Designing a nanobody against a Chloropicon LYR protein

The target is a Complex 1 LYR domain-containing protein from the green alga Chloropicon. Its sequence is: MASSTQVGHLFRQYMRAAQKFPDVNVREFLKRRGREEFRKHANETDGTKLKKIITEGEKSIAMIERTSLVYGIYAPKHPSVLMK

The site is mostly helical. One stretch of the target supplies N25, V26, F29, L30 and R33, with F21 in a nearby loop. Another supplies M63, I64, R66, T67, V70, Y71 and Y74. Much of this surface is nonpolar.

The binder is a 118-residue nanobody, numbered sequentially along the chain, and it starts as: QVQLQESGGGLVQPGGSLRLSCAASGSISTMLRSGWYRQVPGKERELVATILFFGYATFADSARGRFTISRGNAKNTVYLQMNNLKPEDTAVYYCWSIFRGSSTPPTWGQGTQVTVSS

Predicted complex (target, then binder):
Amino acid sequence: MASSTQVGHLFRQYMRAAQKFPDVNVREFLKRRGREEFRKHANETDGTKLKKIITEGEKSIAMIERTSLVYGIYAPKHPSVLMK
Amino acid sequence: QVQLQESGGGLVQPGGSLRLSCAASGSISTMLRSGWYRQVPGKERELVATILFFGYATFADSARGRFTISRGNAKNTVYLQMNNLKPEDTAVYYCWSIFRGSSTPPTWGQGTQVTVSS
């Protein structure tokens, strides 16, 4: 059963994931967005809605962590004989 | 396999606008990072814009203030809105994406021609 304690834990997990992002501008963007999203749900009491918030939040954290790993990968130059 | 297809290119006068689309098809997972490169023949590709899955976007100096990048509601399409186009924006524009399914190297589209001329 989802609860406000779980939402608080989720928010802290989110902020830890955001802090690990290698670019300072992206870190600050993620932190600002996270605070805004947490505020929107601070007074939510409906158990079904809380479950959705937790589930979507866990997905977002996983994708942020994956994106952090691939962030430094730029698209390689498109293969072209004429460019080399 | 995932495929990317660009559309929306064409001929436009200086000061005009174009909207490029990049649609993913096939075994689609989340586009973690996407973007647009452009290439003038005989020159190296120039990164134009990127977007992360949560909406954070970056732009080359040449595009900042004139272009915007966005994702479609279904999250399998990326758009480049190009305003106040200039002759130096003439190039082939390529879409690329890195998918959650470990697309290394990134997936590329075939390109769409943008020509800005009187």

Its CDR2 loop meets the target through L52, F53, F54 and Y56, with further contacts from T30 and L32 in CDR1, I98 and R100 in CDR3, and E44 in the framework. Each design adds a substitution to the best one so far, called the reference. All the structures here, and every gain, loss or tie, are computed estimates rather than measurements.

The first design makes the CDR3 substitution S103G, with no effect on affinity expected. Neither serine nor glycine holds a steady contact with the target. The neighboring binder residue T104 comes to rest against target Y74, but the starting design remains the reference.

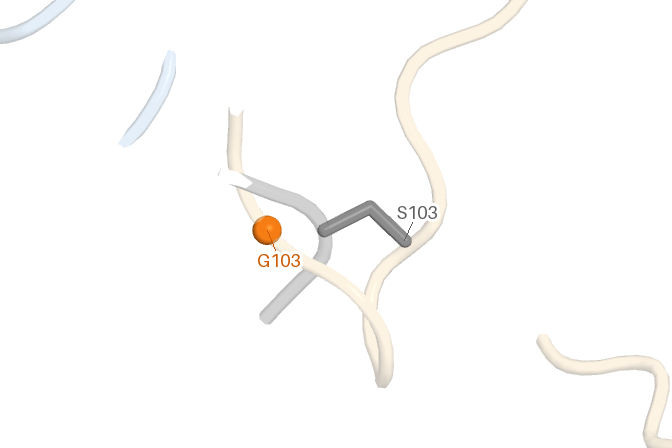
S103G, with the old side chain in gray and the new in orange; target residues are blue in these close-ups, but none is near enough to appear here. Here and below, any dashes link polar atoms that lie close in one sampled model; only those that persist from model to model count as bonds in the text.

The F54I variant, altered in CDR2, is predicted to lose affinity. Binder F54 nestles among target F21, V26, F29, L30 and I64, while its backbone hydrogen-bonds to target R33. With isoleucine, the model cannot place the binder reliably. A shorter, branched side chain probably fills this hollow less well than a flat ring.

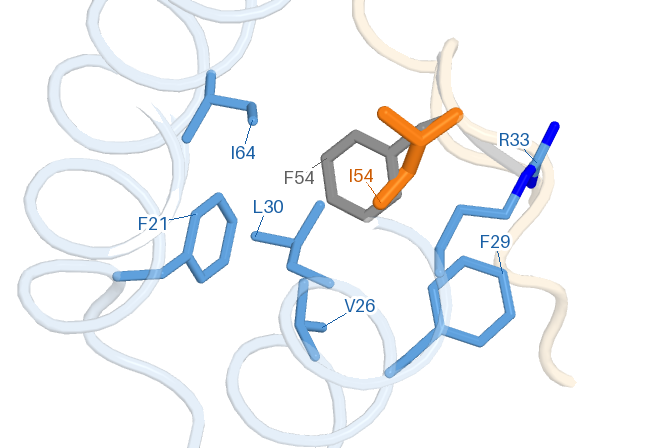
F54I with target F21, V26, F29, L30, R33 and I64.

One step along the loop, G55K makes for a much worse binder in the model. The glycine only grazes target F29 and R33, and the lysine variant has no dependable pose. Lysine may crowd the loop, restrict its backbone or bring positive charge too near the target's arginine.

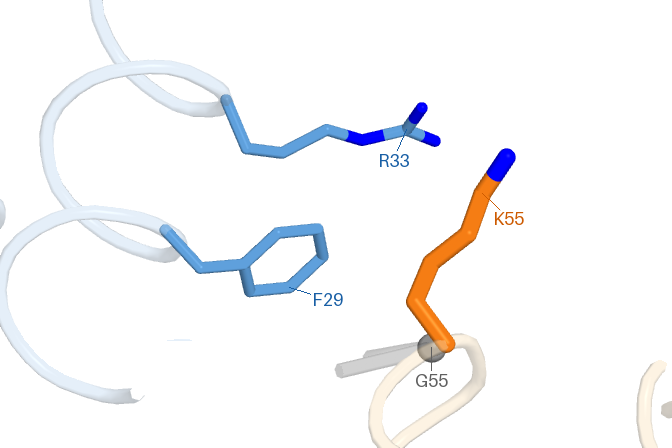
G55K beside target F29 and R33.

Compared with the reference, F54L is predicted to reduce affinity. The ring's contacts around target V26, F29 and L30 give way to an uncertain binding position. Leucine is as greasy as phenylalanine, so nonpolar character alone seems insufficient.

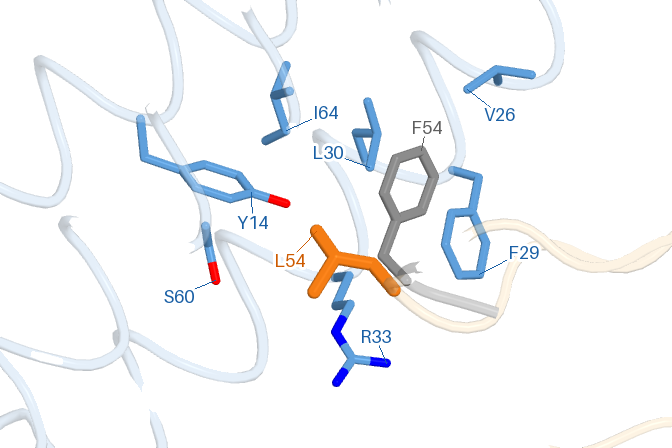
F54L among target residues including V26, F29, L30 and I64.

Per the model, binding after Y56F moves neither up nor down. The pose shifts, yet phenylalanine lies against target N25, V26 and F29 just as tyrosine does. This suggests that the ring does the work at this CDR2 position and the hydroxyl is dispensable. The reference keeps Y56.

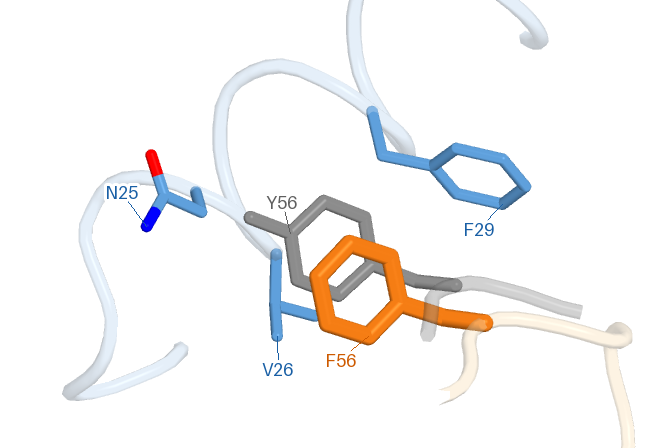
Y56F against target N25, V26 and F29.

With F54H, binding is expected to fall far below the reference. No reliable pose replaces the one that seats phenylalanine in the hollow. Histidine keeps a flat ring, but it is smaller, and its nitrogens would likely find few hydrogen-bond partners among these hydrocarbon side chains.

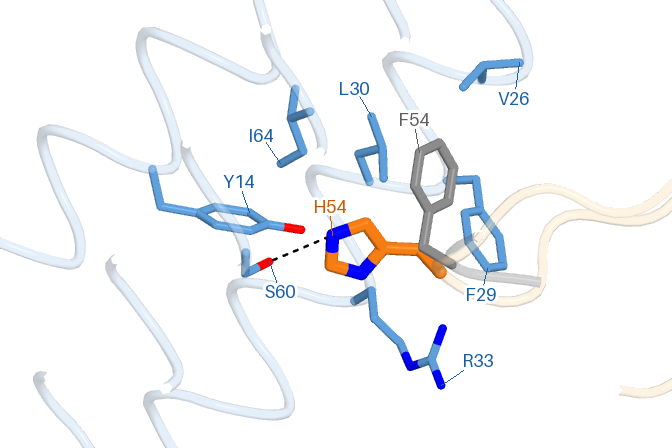
F54H with nearby target residues, including V26, F29, L30 and I64.

For F54Y, the predicted effect on affinity is detrimental. Tyrosine only adds a hydroxyl to the ring, yet the model loses confidence in the complex. The space by target L30 and I64 may be too tight or too nonpolar for that group.

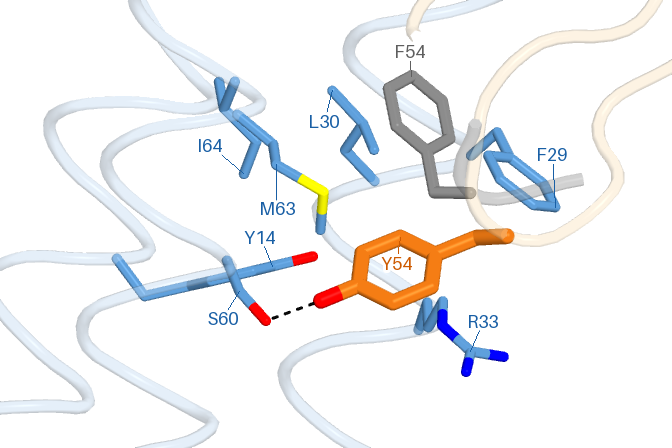
F54Y and its target neighbors, including F29, L30, M63 and I64.

The R33S variant, changed in the binder's CDR1, is expected to lose affinity. The arginine merely brushes target Y71 and Y74, and serine leaves the pose unresolved. Such light contacts do not readily explain the loss.

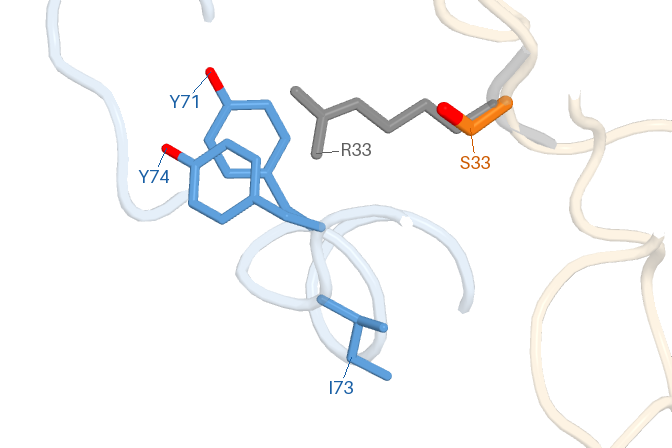
R33S laid onto the earlier design's pose, near target Y71, I73 and Y74.

Back in CDR2, F53L makes for a far worse predicted binder. F53 rests on target M63, I64 and T67, whereas the leucine variant finds no trustworthy placement. Leucine may fit this helix face poorly, though there are no new contacts to judge by.

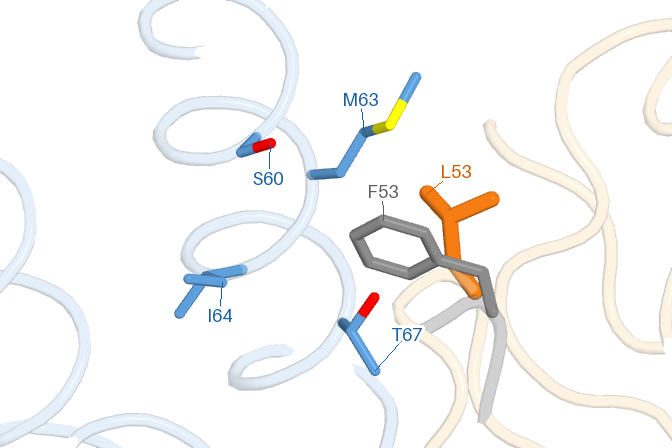
F53L with target S60, M63, I64 and T67.

The binder substitution R33M is predicted to enhance affinity over the reference. The pose adjusts, and where arginine only skims the target's tyrosines, methionine settles against target Y71 and A75. Serine also removes the charge and fares worse, so the benefit probably depends on a long, nonpolar side chain reaching this surface. This design becomes the reference.

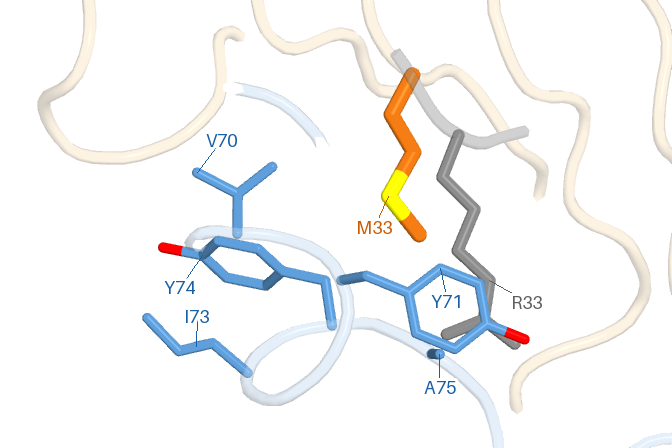
R33M beside target V70, Y71, I73, Y74 and A75.

After F54W, modelled binding moves sharply downward. In the new reference, F54 still sits among target F21, V26, F29 and L30, but tryptophan yields no credible pose. Its double ring is probably too bulky for the hollow.

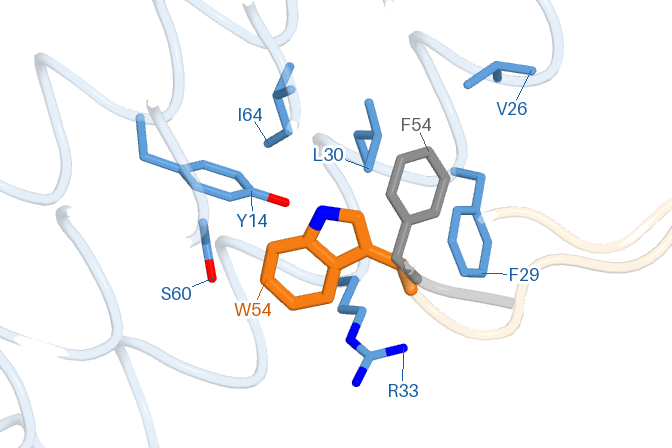
F54W among target residues including V26, F29, L30 and R33.

With F59L, at the far end of CDR2, binding is expected to stay level with the reference. Neither residue makes lasting contact with the target, which fits the neutral result. F59 stays.

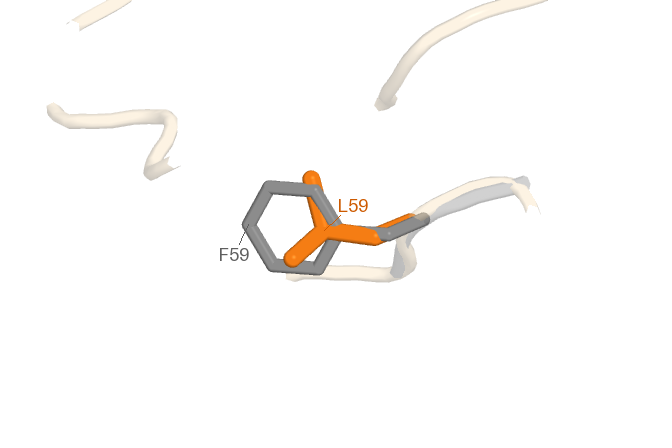
F59L, with the old binder laid onto the new pose and no target residue close enough to draw.

Now paired with M33, F53L has a detrimental predicted effect on affinity. Leucine keeps phenylalanine's contacts with target M63 and I64 and adds T67, but the binder shifts. Binder L52 loses target F21, and binder F54 leaves target F21 and V26 for R33 and S60. Binder Y37 also picks up target M83. The cost may lie in unseating F54, which the new contacts apparently cannot offset.

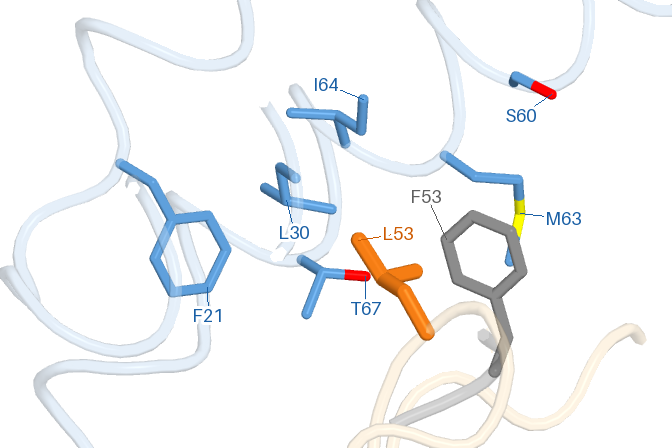
F53L in the M33 design, with target F21, L30, S60, M63, I64 and T67.

The F53S variant is predicted to gain affinity. Serine gives up the ring's contact with target I64, keeps M63 and forms a hydrogen bond to T67. As the pose shifts, binder L32 and M33 reach target V70 and binder L52 reaches T67, while binder P106 loses target Y74. A small polar residue may let the loops settle against the helix while supplying a bond that neither phenylalanine nor leucine can make with its side chain. The reference now carries M33 and S53.

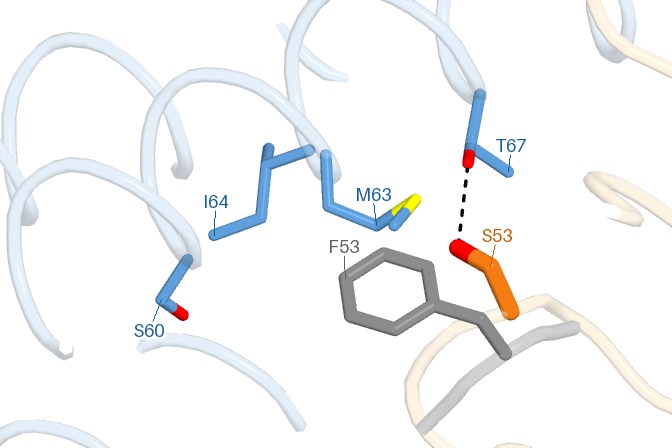
F53S against target S60, M63, I64 and T67.

In the model, Y56D makes for a much worse binder. Tyrosine covers target N25, V26 and F29, while aspartate leaves no convincing pose. Since phenylalanine is tolerated here, the likely trouble is trading a broad ring for a short, charged group beside nonpolar residues.

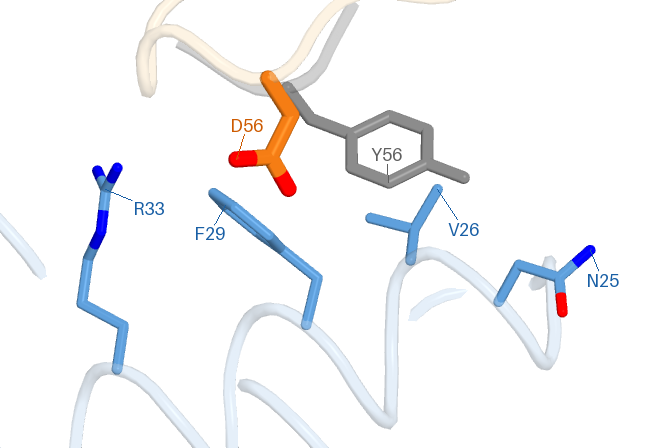
Y56D laid onto the earlier design's pose, with target N25, V26, F29 and R33.

Compared with the reference, R100D in CDR3 is predicted to enhance affinity. Binder R100 presses against target R66, putting like charges together, whereas aspartate forms a salt bridge with it. Turning repulsion into attraction plausibly explains the gain, even though binder M33 loses touch with target A75. D100 joins M33 and S53 in the reference.

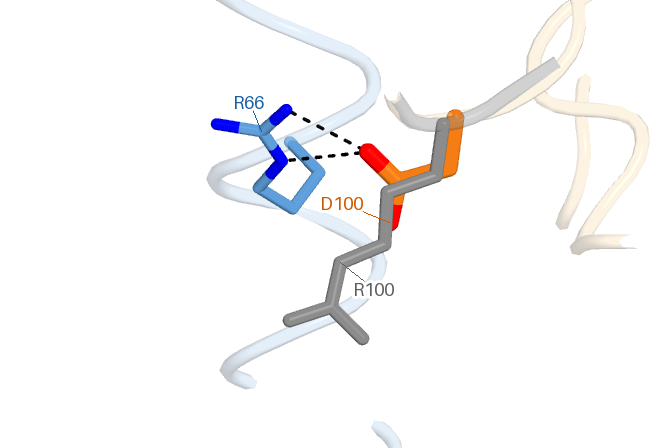
R100D facing target R66.

Per the model, A57T in CDR2 leaves binding about where it was. The pose moves, but neither alanine nor threonine engages the target consistently, and the reference keeps A57.

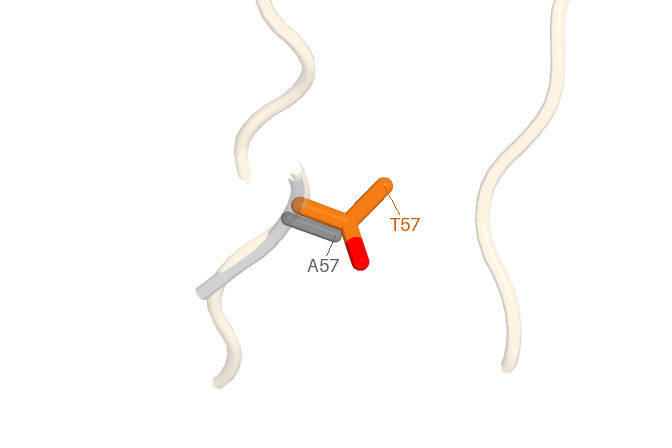
A57T, with no target residue near enough to be shown.

When F54L is made in this reference, binding is expected to decrease steeply. Leucine keeps the backbone hydrogen bond to target R33 and contacts L30, M63 and I64 in a shifted pose. It loses phenylalanine's reach to target F21, V26, F29 and T67. The backbone bond evidently cannot make up for a partly filled hollow.

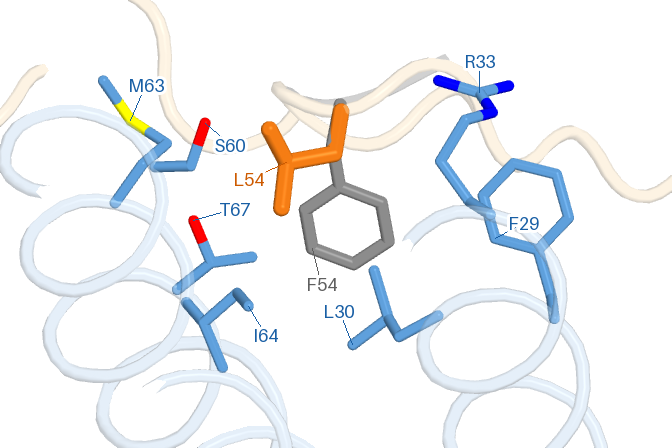
F54L in the M33, S53 and D100 design, with target residues including F29, L30, R33, M63 and I64.

The best design overall carries R33M, F53S and R100D. It has a confidently modelled interface and is predicted to bind far better than the starting nanobody. Its sequence is: QVQLQESGGGLVQPGGSLRLSCAASGSISTMLMSGWYRQVPGKERELVATILSFGYATFADSARGRFTISRGNAKNTVYLQMNNLKPEDTAVYYCWSIFDGSSTPPTWGQGTQVTVSS

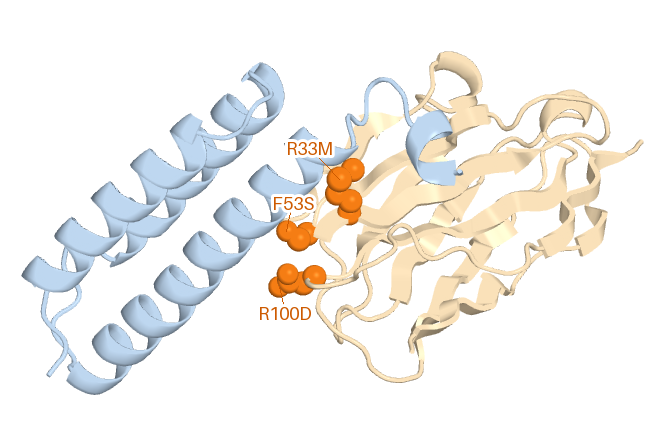
The final complex, with the target in pale blue, the binder in pale orange and the side chains changed by R33M, F53S and R100D as orange spheres.

For this target, the predictions favor an interface centered on CDR2. Binder position 54 calls for phenylalanine in the hollow lined by target F21, V26, F29, L30 and I64; isoleucine, leucine, histidine, tyrosine and tryptophan all fare worse. Beside it, glycine is preferred to lysine at 55, and an aromatic ring, either tyrosine or phenylalanine, suits 56 over target N25, V26 and F29.

Along the other face of the site, they favor serine at binder position 53 to hydrogen-bond with target T67, methionine at 33 to lie against target Y71, and aspartate at 100 to pair with target R66. Binder T30, L32, L52 and I98 add packing, though no substitution tests them, and the changes tried at 57, 59 and 103 matter little. The choices to avoid are leucine at 53, serine at 33, aspartate at 56 and a positive charge facing target R66.